# Fitting a nanobody to a helical surface

A helical surface that mixes greasy and polar side chains poses a double problem: a binder must cover the nonpolar patches while finding partners for the polar groups it buries. The target here is a DUF6455 domain-containing protein from Roseibium, and the binder is a nanobody. All structures and outcomes are computed, so experiments could give different answers.

Target sequence: MGWIDRMNERAALMGRMLETIDAMDPEQQGHSLARGLRTASGNCMNCKNAEACARWLDEHPEGTGMAPEICLNRTLFASWKKN

Starting nanobody: QVQLVESGGGSVQAGGSLRLSCAASGNIRSINTFGWFRQAPGKEREGVAALIRYFRVAYYADSVKGRFTVSLDNAKNTVYLQMNSLKPEDTALYYCAALEYSSRRGRGLRESIKYWGQGTQVTVSA

Modelled complex:
Amino acid sequence: MGWIDRMNERAALMGRMLETIDAMDPEQQGHSLARGLRTASGNCMNCKNAEACARWLDEHPEGTGMAPEICLNRTLFASWKKN
Amino acid sequence: QVQLVESGGGSVQAGGSLRLSCAASGNIRSINTFGWFRQAPGKEREGVAALIRYFRVAYYADSVKGRFTVSLDNAKNTVYLQMNSLKPEDTALYYCAALEYSSRRGRGLRESIKYWGQGTQVTVSA
């Protein structure tokens, strides 16, 4: 698997994670979100737990409030949730 | 089906610039990532740059970082690769690719489905 293929996979998993934990604010705009997305994407590119991540997501089709403890973005994604 | 048409290749001297274009058409709603690949004679095809469509985050091979920039014009469904400070080792056939990821169809990790353009030649003279 080449690095672009891995990036595509990790971006899709990141998208699924954000949807599952209801963390993406579609109205949020600006510089801080763009920087956060770059940081989060980088963490997912370097993550060694992609299969566990995919399995966890498959196990939570109805959603939940928080990313799993294995997720490198757990705290960052929590900070994106609406109050 | 997704169709990709590259353009903008050509010959340039070292230090010069070129901008490649990749016009996407067809059923593009499922495309997660646009990528640029290149293949020099006698070498394997390598990934050069990629853009995650929905997050607008870009990544680059180390050999092109700081020199190449990928971007997307959503209104035209066209992906660009701006290539600055070109070197002879950048000489290659450049391909645009569009990648799907079907994460909602079942279990585990899925292989990417890739659509390819025809390629556009970039030649950099010393």

Numbering is sequential along each chain, not by an antibody scheme. Initially, CDR2 covers nonpolar target residues including W3, M7, M14 and L37, while CDR1 and CDR3 converge on target N8. Every edit is made in the nanobody, on the template, meaning the best design so far.

## The loops around target M7 and N8

The first variant combines T to Y at position 33 in CDR1 with R to Y at position 104 in CDR3. T33 packs against target M7 and N8 and hydrogen-bonds to N8; R104 has no steady contact. Predicted affinity is far lower, and the model cannot place the binder reliably.

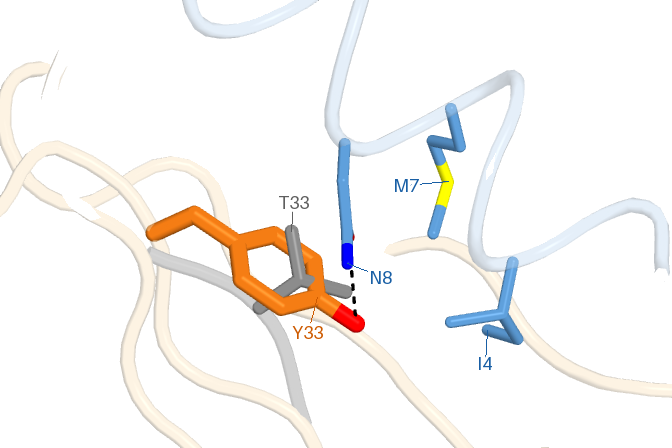
T to Y at position 33 beside target I4, M7 and N8, with old side chains gray, new ones orange and target residues blue. Here and below, any dashes link polar atoms that lie close in one sampled model; the description keeps to bonds found in a majority of the models.

Next, T to Y at position 33 is made alone, replacing the same contacts. It is predicted to impair binding severely, again leaving no dependable pose. This edit is therefore sufficient for the damage, probably because the ring cannot fit where threonine sat.

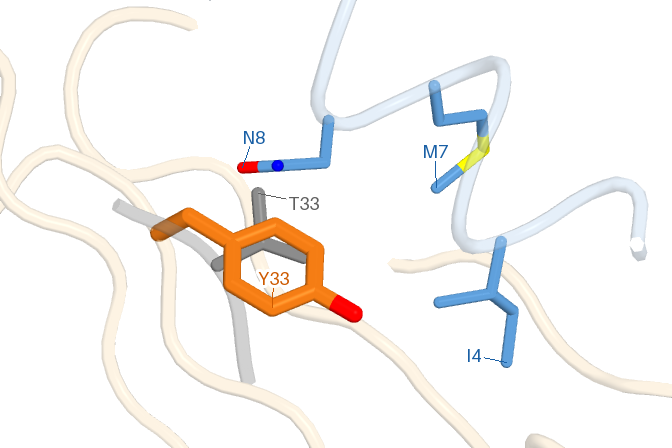
T to Y at position 33 beside target I4, M7 and N8.

V to E at position 57 in CDR2 accompanies L to H at position 99 in CDR3. V57 rests on target L37, and L99 on target I4, D5 and N8. The variant is inferior by the score. E57 forms a salt bridge with target R38 and H99 a hydrogen bond with target D5, but these apparently cannot repay the lost packing on L37 and I4.

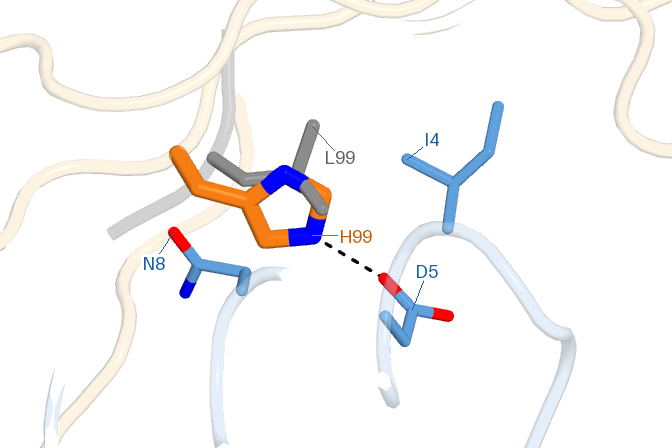
L to H at position 99 near target I4, D5 and N8.

## The rim of the interface

Y to K at position 54 replaces a CDR2 residue without a steady partner. The edit is predicted to improve binding and enters the template. K54 only grazes target E19, though attraction between their opposite charges may explain the gain.

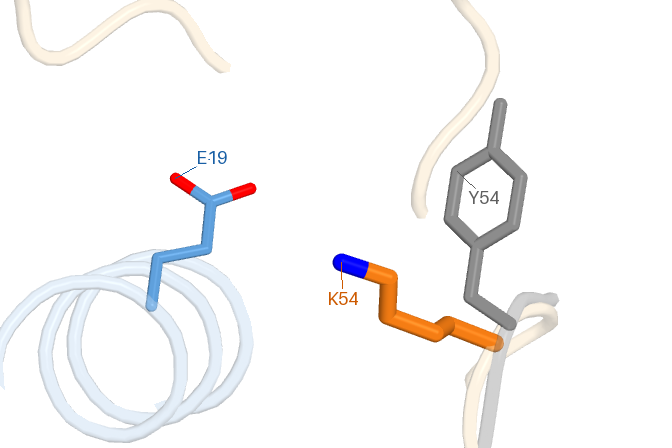
Y to K at position 54 near target E19.

S to G at position 30 in CDR1 comes with R to E at position 105 in CDR3. S30 makes no lasting contact, while R105 leans on target P61. Predicted affinity is about the same, so the template stays. Neither new residue engages the target, suggesting that the P61 contact matters little.

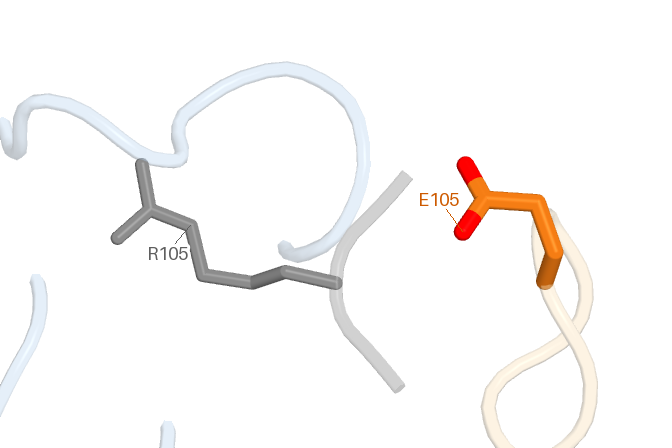
R to E at position 105, with the old binder overlaid on the new pose and no target residue close enough to draw.

The next variant pairs F to M at position 34 in CDR1 with E to N at position 100 in CDR3. F34 has no steady contact, and E100 bonds to target N8 through its backbone. Predicted affinity is higher, and both edits are kept. Their own contacts are unchanged, but binder S102 and S103 now reach target E9 and L13. Removing a negative charge near an acidic helix may help, though neither edit is tested alone.

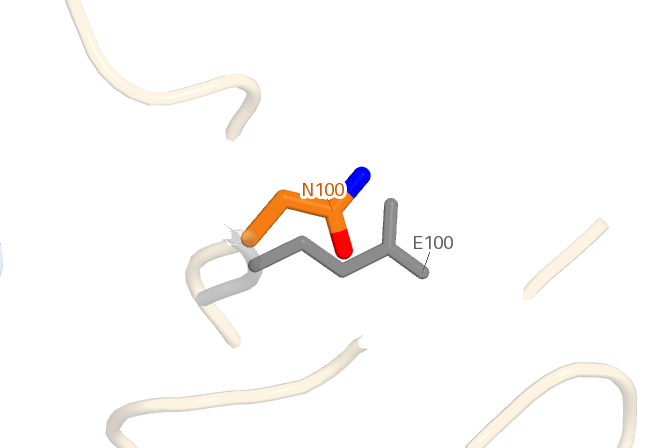
E to N at position 100, with no target residue close enough to draw.

## The CDR2 face and the CDR3 loop

Y to F at position 59 in CDR2 is joined by R to Q at position 104. Y59 packs on target W3, M7 and M45 and hydrogen-bonds to S41 and the G42 backbone; R104 brushes target R16 and D58. The pair is predicted to weaken binding greatly. The pose changes, with F59 leaving target W3 and reaching R10, A11 and M14. The missing hydroxyl may contribute, but the edits cannot be separated.

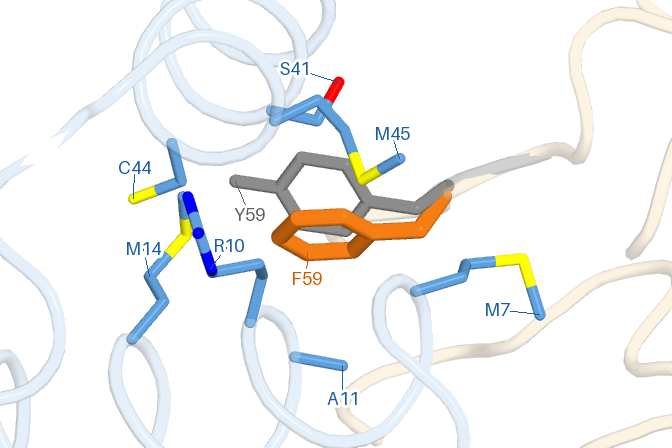
Y to F at position 59, with the old binder overlaid on the new pose, among target residues including M7, R10, M14 and M45.

Three edits follow together: K to N at position 54, F to Y at position 55 and L to I at position 109. K54 skims target G15 and E27, F55 covers target A11, M14, L18 and L37, and L109 in CDR3 lies on target E9, L13, A50, E51 and A54. Predicted affinity is lower. N54 has no steady partner, Y55 loses target A11 and L18, and I109 loses target A54. Reduced nonpolar packing and the lost charge are both plausible causes.

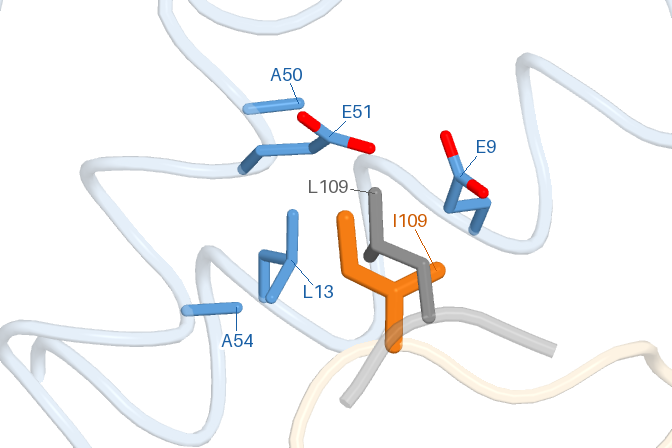
L to I at position 109 against target E9, L13, A50, E51 and A54.

N to R at position 100 alters a residue whose backbone bonds to target N8. The score is essentially level, and the edit is not kept. R100 makes only glancing contact with N8, so that backbone bond seems dispensable.

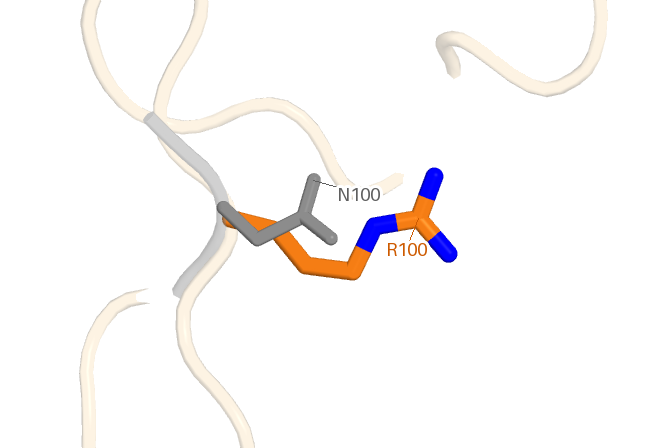
N to R at position 100, with no target residue close enough to draw.

In CDR3, S to Y at position 103 is combined with S to N at position 112. S103 touches target L13 and hydrogen-bonds to R16, while S112 bonds to target N8. Predicted binding hardly changes, leaving the template as it is. Y103 lies against target R16, and N112 adds a bond to the target D5 backbone. Lost packing on target E9 and L13 may offset this.

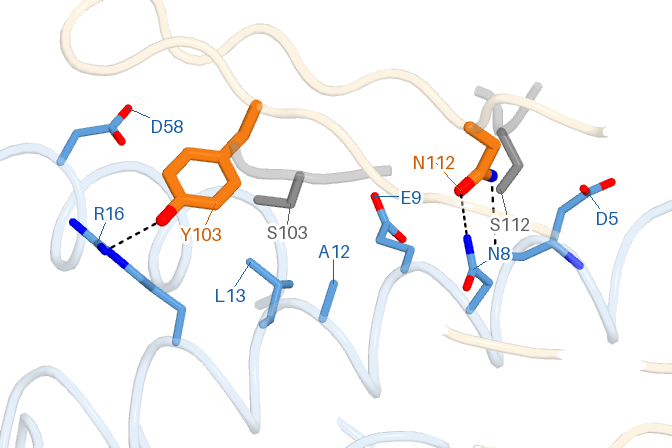
S to Y at position 103 and S to N at position 112, near target residues including D5, N8, L13 and R16.

Another variant carries T to V at position 33, Y to N at position 101 and S to Q at position 112. T33 and S112 both hydrogen-bond to target N8, and Y101 rests on target A12. The combination is predicted to strengthen binding and becomes the template. V33, similar in size to threonine, keeps the packing on target M7 and N8. N101 and Q112 both bond to N8, and Q112 also reaches the target D5 backbone. These amides probably compensate for the lost hydroxyls, although no single edit can be credited.

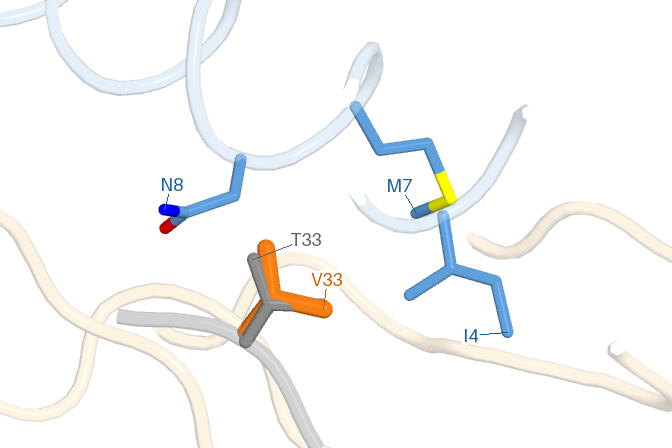
T to V at position 33 beside target I4, M7 and N8.

## Contacts with target I4, L37 and their neighbors

A to Y at position 50 in CDR2 comes with L to Y at position 99 and R to K at position 107. Binder A50 packs on target I4 and M7, L99 on target I4 and N8, and R107 lightly meets target D58. The variant is far inferior by the score. The new residues keep the same partners, but binder Y59 loses target G42 and M45. The added rings may crowd the interface and displace it.

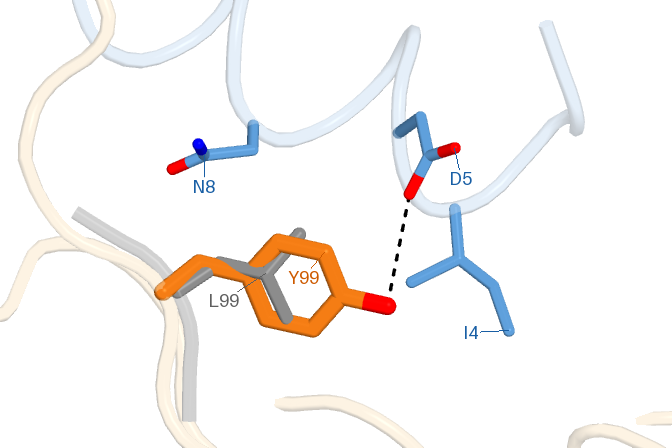
L to Y at position 99 near target I4, D5 and N8.

V to T at position 57 is paired with G to R at position 108. V57 touches target L37, R38 and S41, and the G108 backbone bonds to target D58. Together they are predicted to impair binding. T57 gains a hydrogen bond to target S41 but, like glutamate earlier, gives up L37. R108 loses the D58 bond and approaches target R55, a like charge. Either change could be responsible.

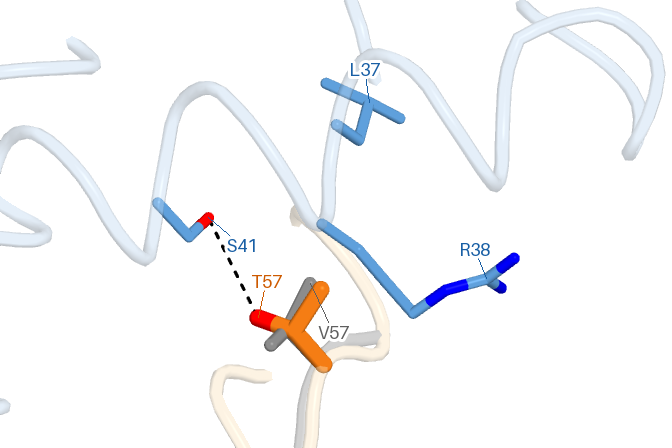
V to T at position 57 near target L37, R38 and S41.

Y to R at position 59 replaces the ring that covers target W3, M7 and M45 and bonds to the G42 backbone. Predicted affinity is comparable, and the template is retained. R59 keeps that packing, probably through its long stem, but loses the bond. Neither the ring nor this bond appears essential.

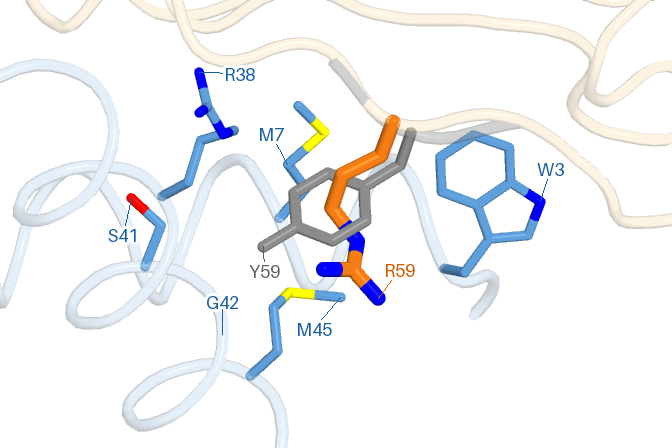
Y to R at position 59 among target residues including W3, M7, G42 and M45.

I to Y at position 52 changes a CDR2 residue seated on target M7 and A11. This is predicted to weaken binding sharply. Y52 keeps both partners and reaches target S41, but binder F55 loses target L18 and binder N32 loses its bond to the target N8 backbone. The ring probably pushes its neighbors out of position.

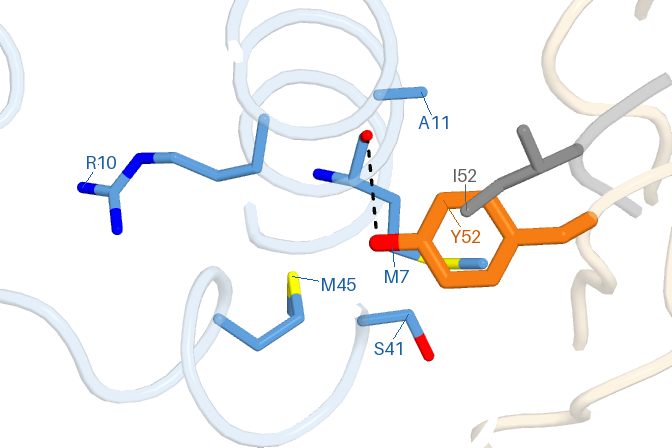
I to Y at position 52 near target M7, R10, A11, S41 and M45.

F to V at position 55 replaces the side chain spanning target M14, L18 and L37. Predicted affinity is lower. V55 reaches only L37 and is apparently too short to cover the patch.

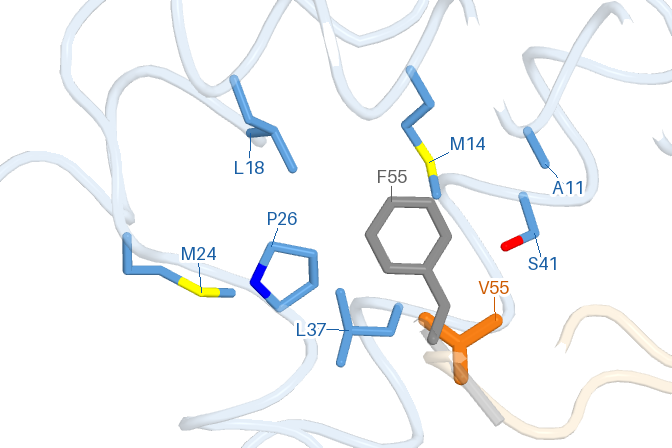
F to V at position 55 among target residues including M14, L18 and L37.

N to L at position 100 accompanies G to A at position 106. The N100 backbone bonds to target N8, and G106 grazes target D58. The score shows no clear difference, so neither edit is kept. L100 preserves the bond, which needs no particular side chain, and A106 makes no steady contact.

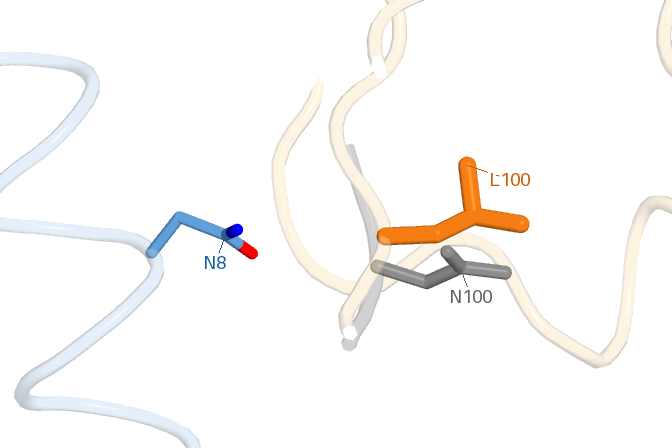
N to L at position 100 near target N8.

## What this surface asks of a binder

The best design carries V33, M34, K54, N100, N101 and Q112. It is far superior to the start by the score, and its interface is predicted with confidence.

Final nanobody: QVQLVESGGGSVQAGGSLRLSCAASGNIRSINVMGWFRQAPGKEREGVAALIRKFRVAYYADSVKGRFTVSLDNAKNTVYLQMNSLKPEDTALYYCAALNNSSRRGRGLREQIKYWGQGTQVTVSA

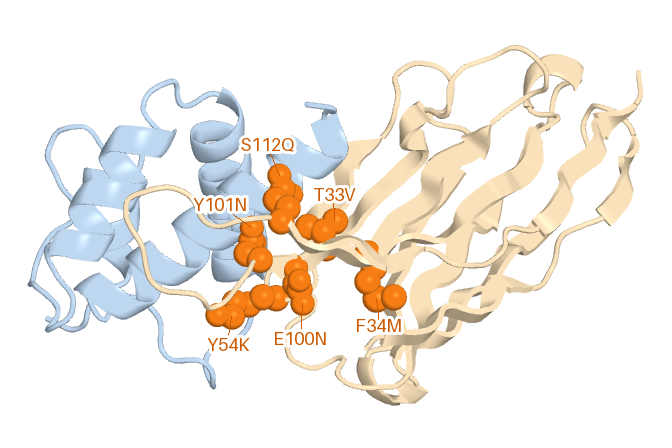
The final complex, with the target pale blue, the binder pale orange and side chains that differ from the start as orange spheres.

The predictions favor compact nonpolar residues against target I4, M7 and A11, supplied by binder V33, A50, I52 and L99. Tyrosine is best avoided there: it is very costly alone at positions 33 and 52, and jointly at 50 and 99. The target patch of M14, L18 and L37 suits the larger binder F55, with V57 beside it. Binder position 59 accepts tyrosine or arginine across target W3, M7 and M45, while binder L109 covers target L13, A50 and A54.

On the polar side, the favored design surrounds target N8 with the amides of binder N32, N101 and Q112. It also pairs binder K54 with target E19, and binder K114 with target D5. Binder position 100 is permissive. The predictions discourage trading nonpolar packing for an extra hydrogen bond or salt bridge.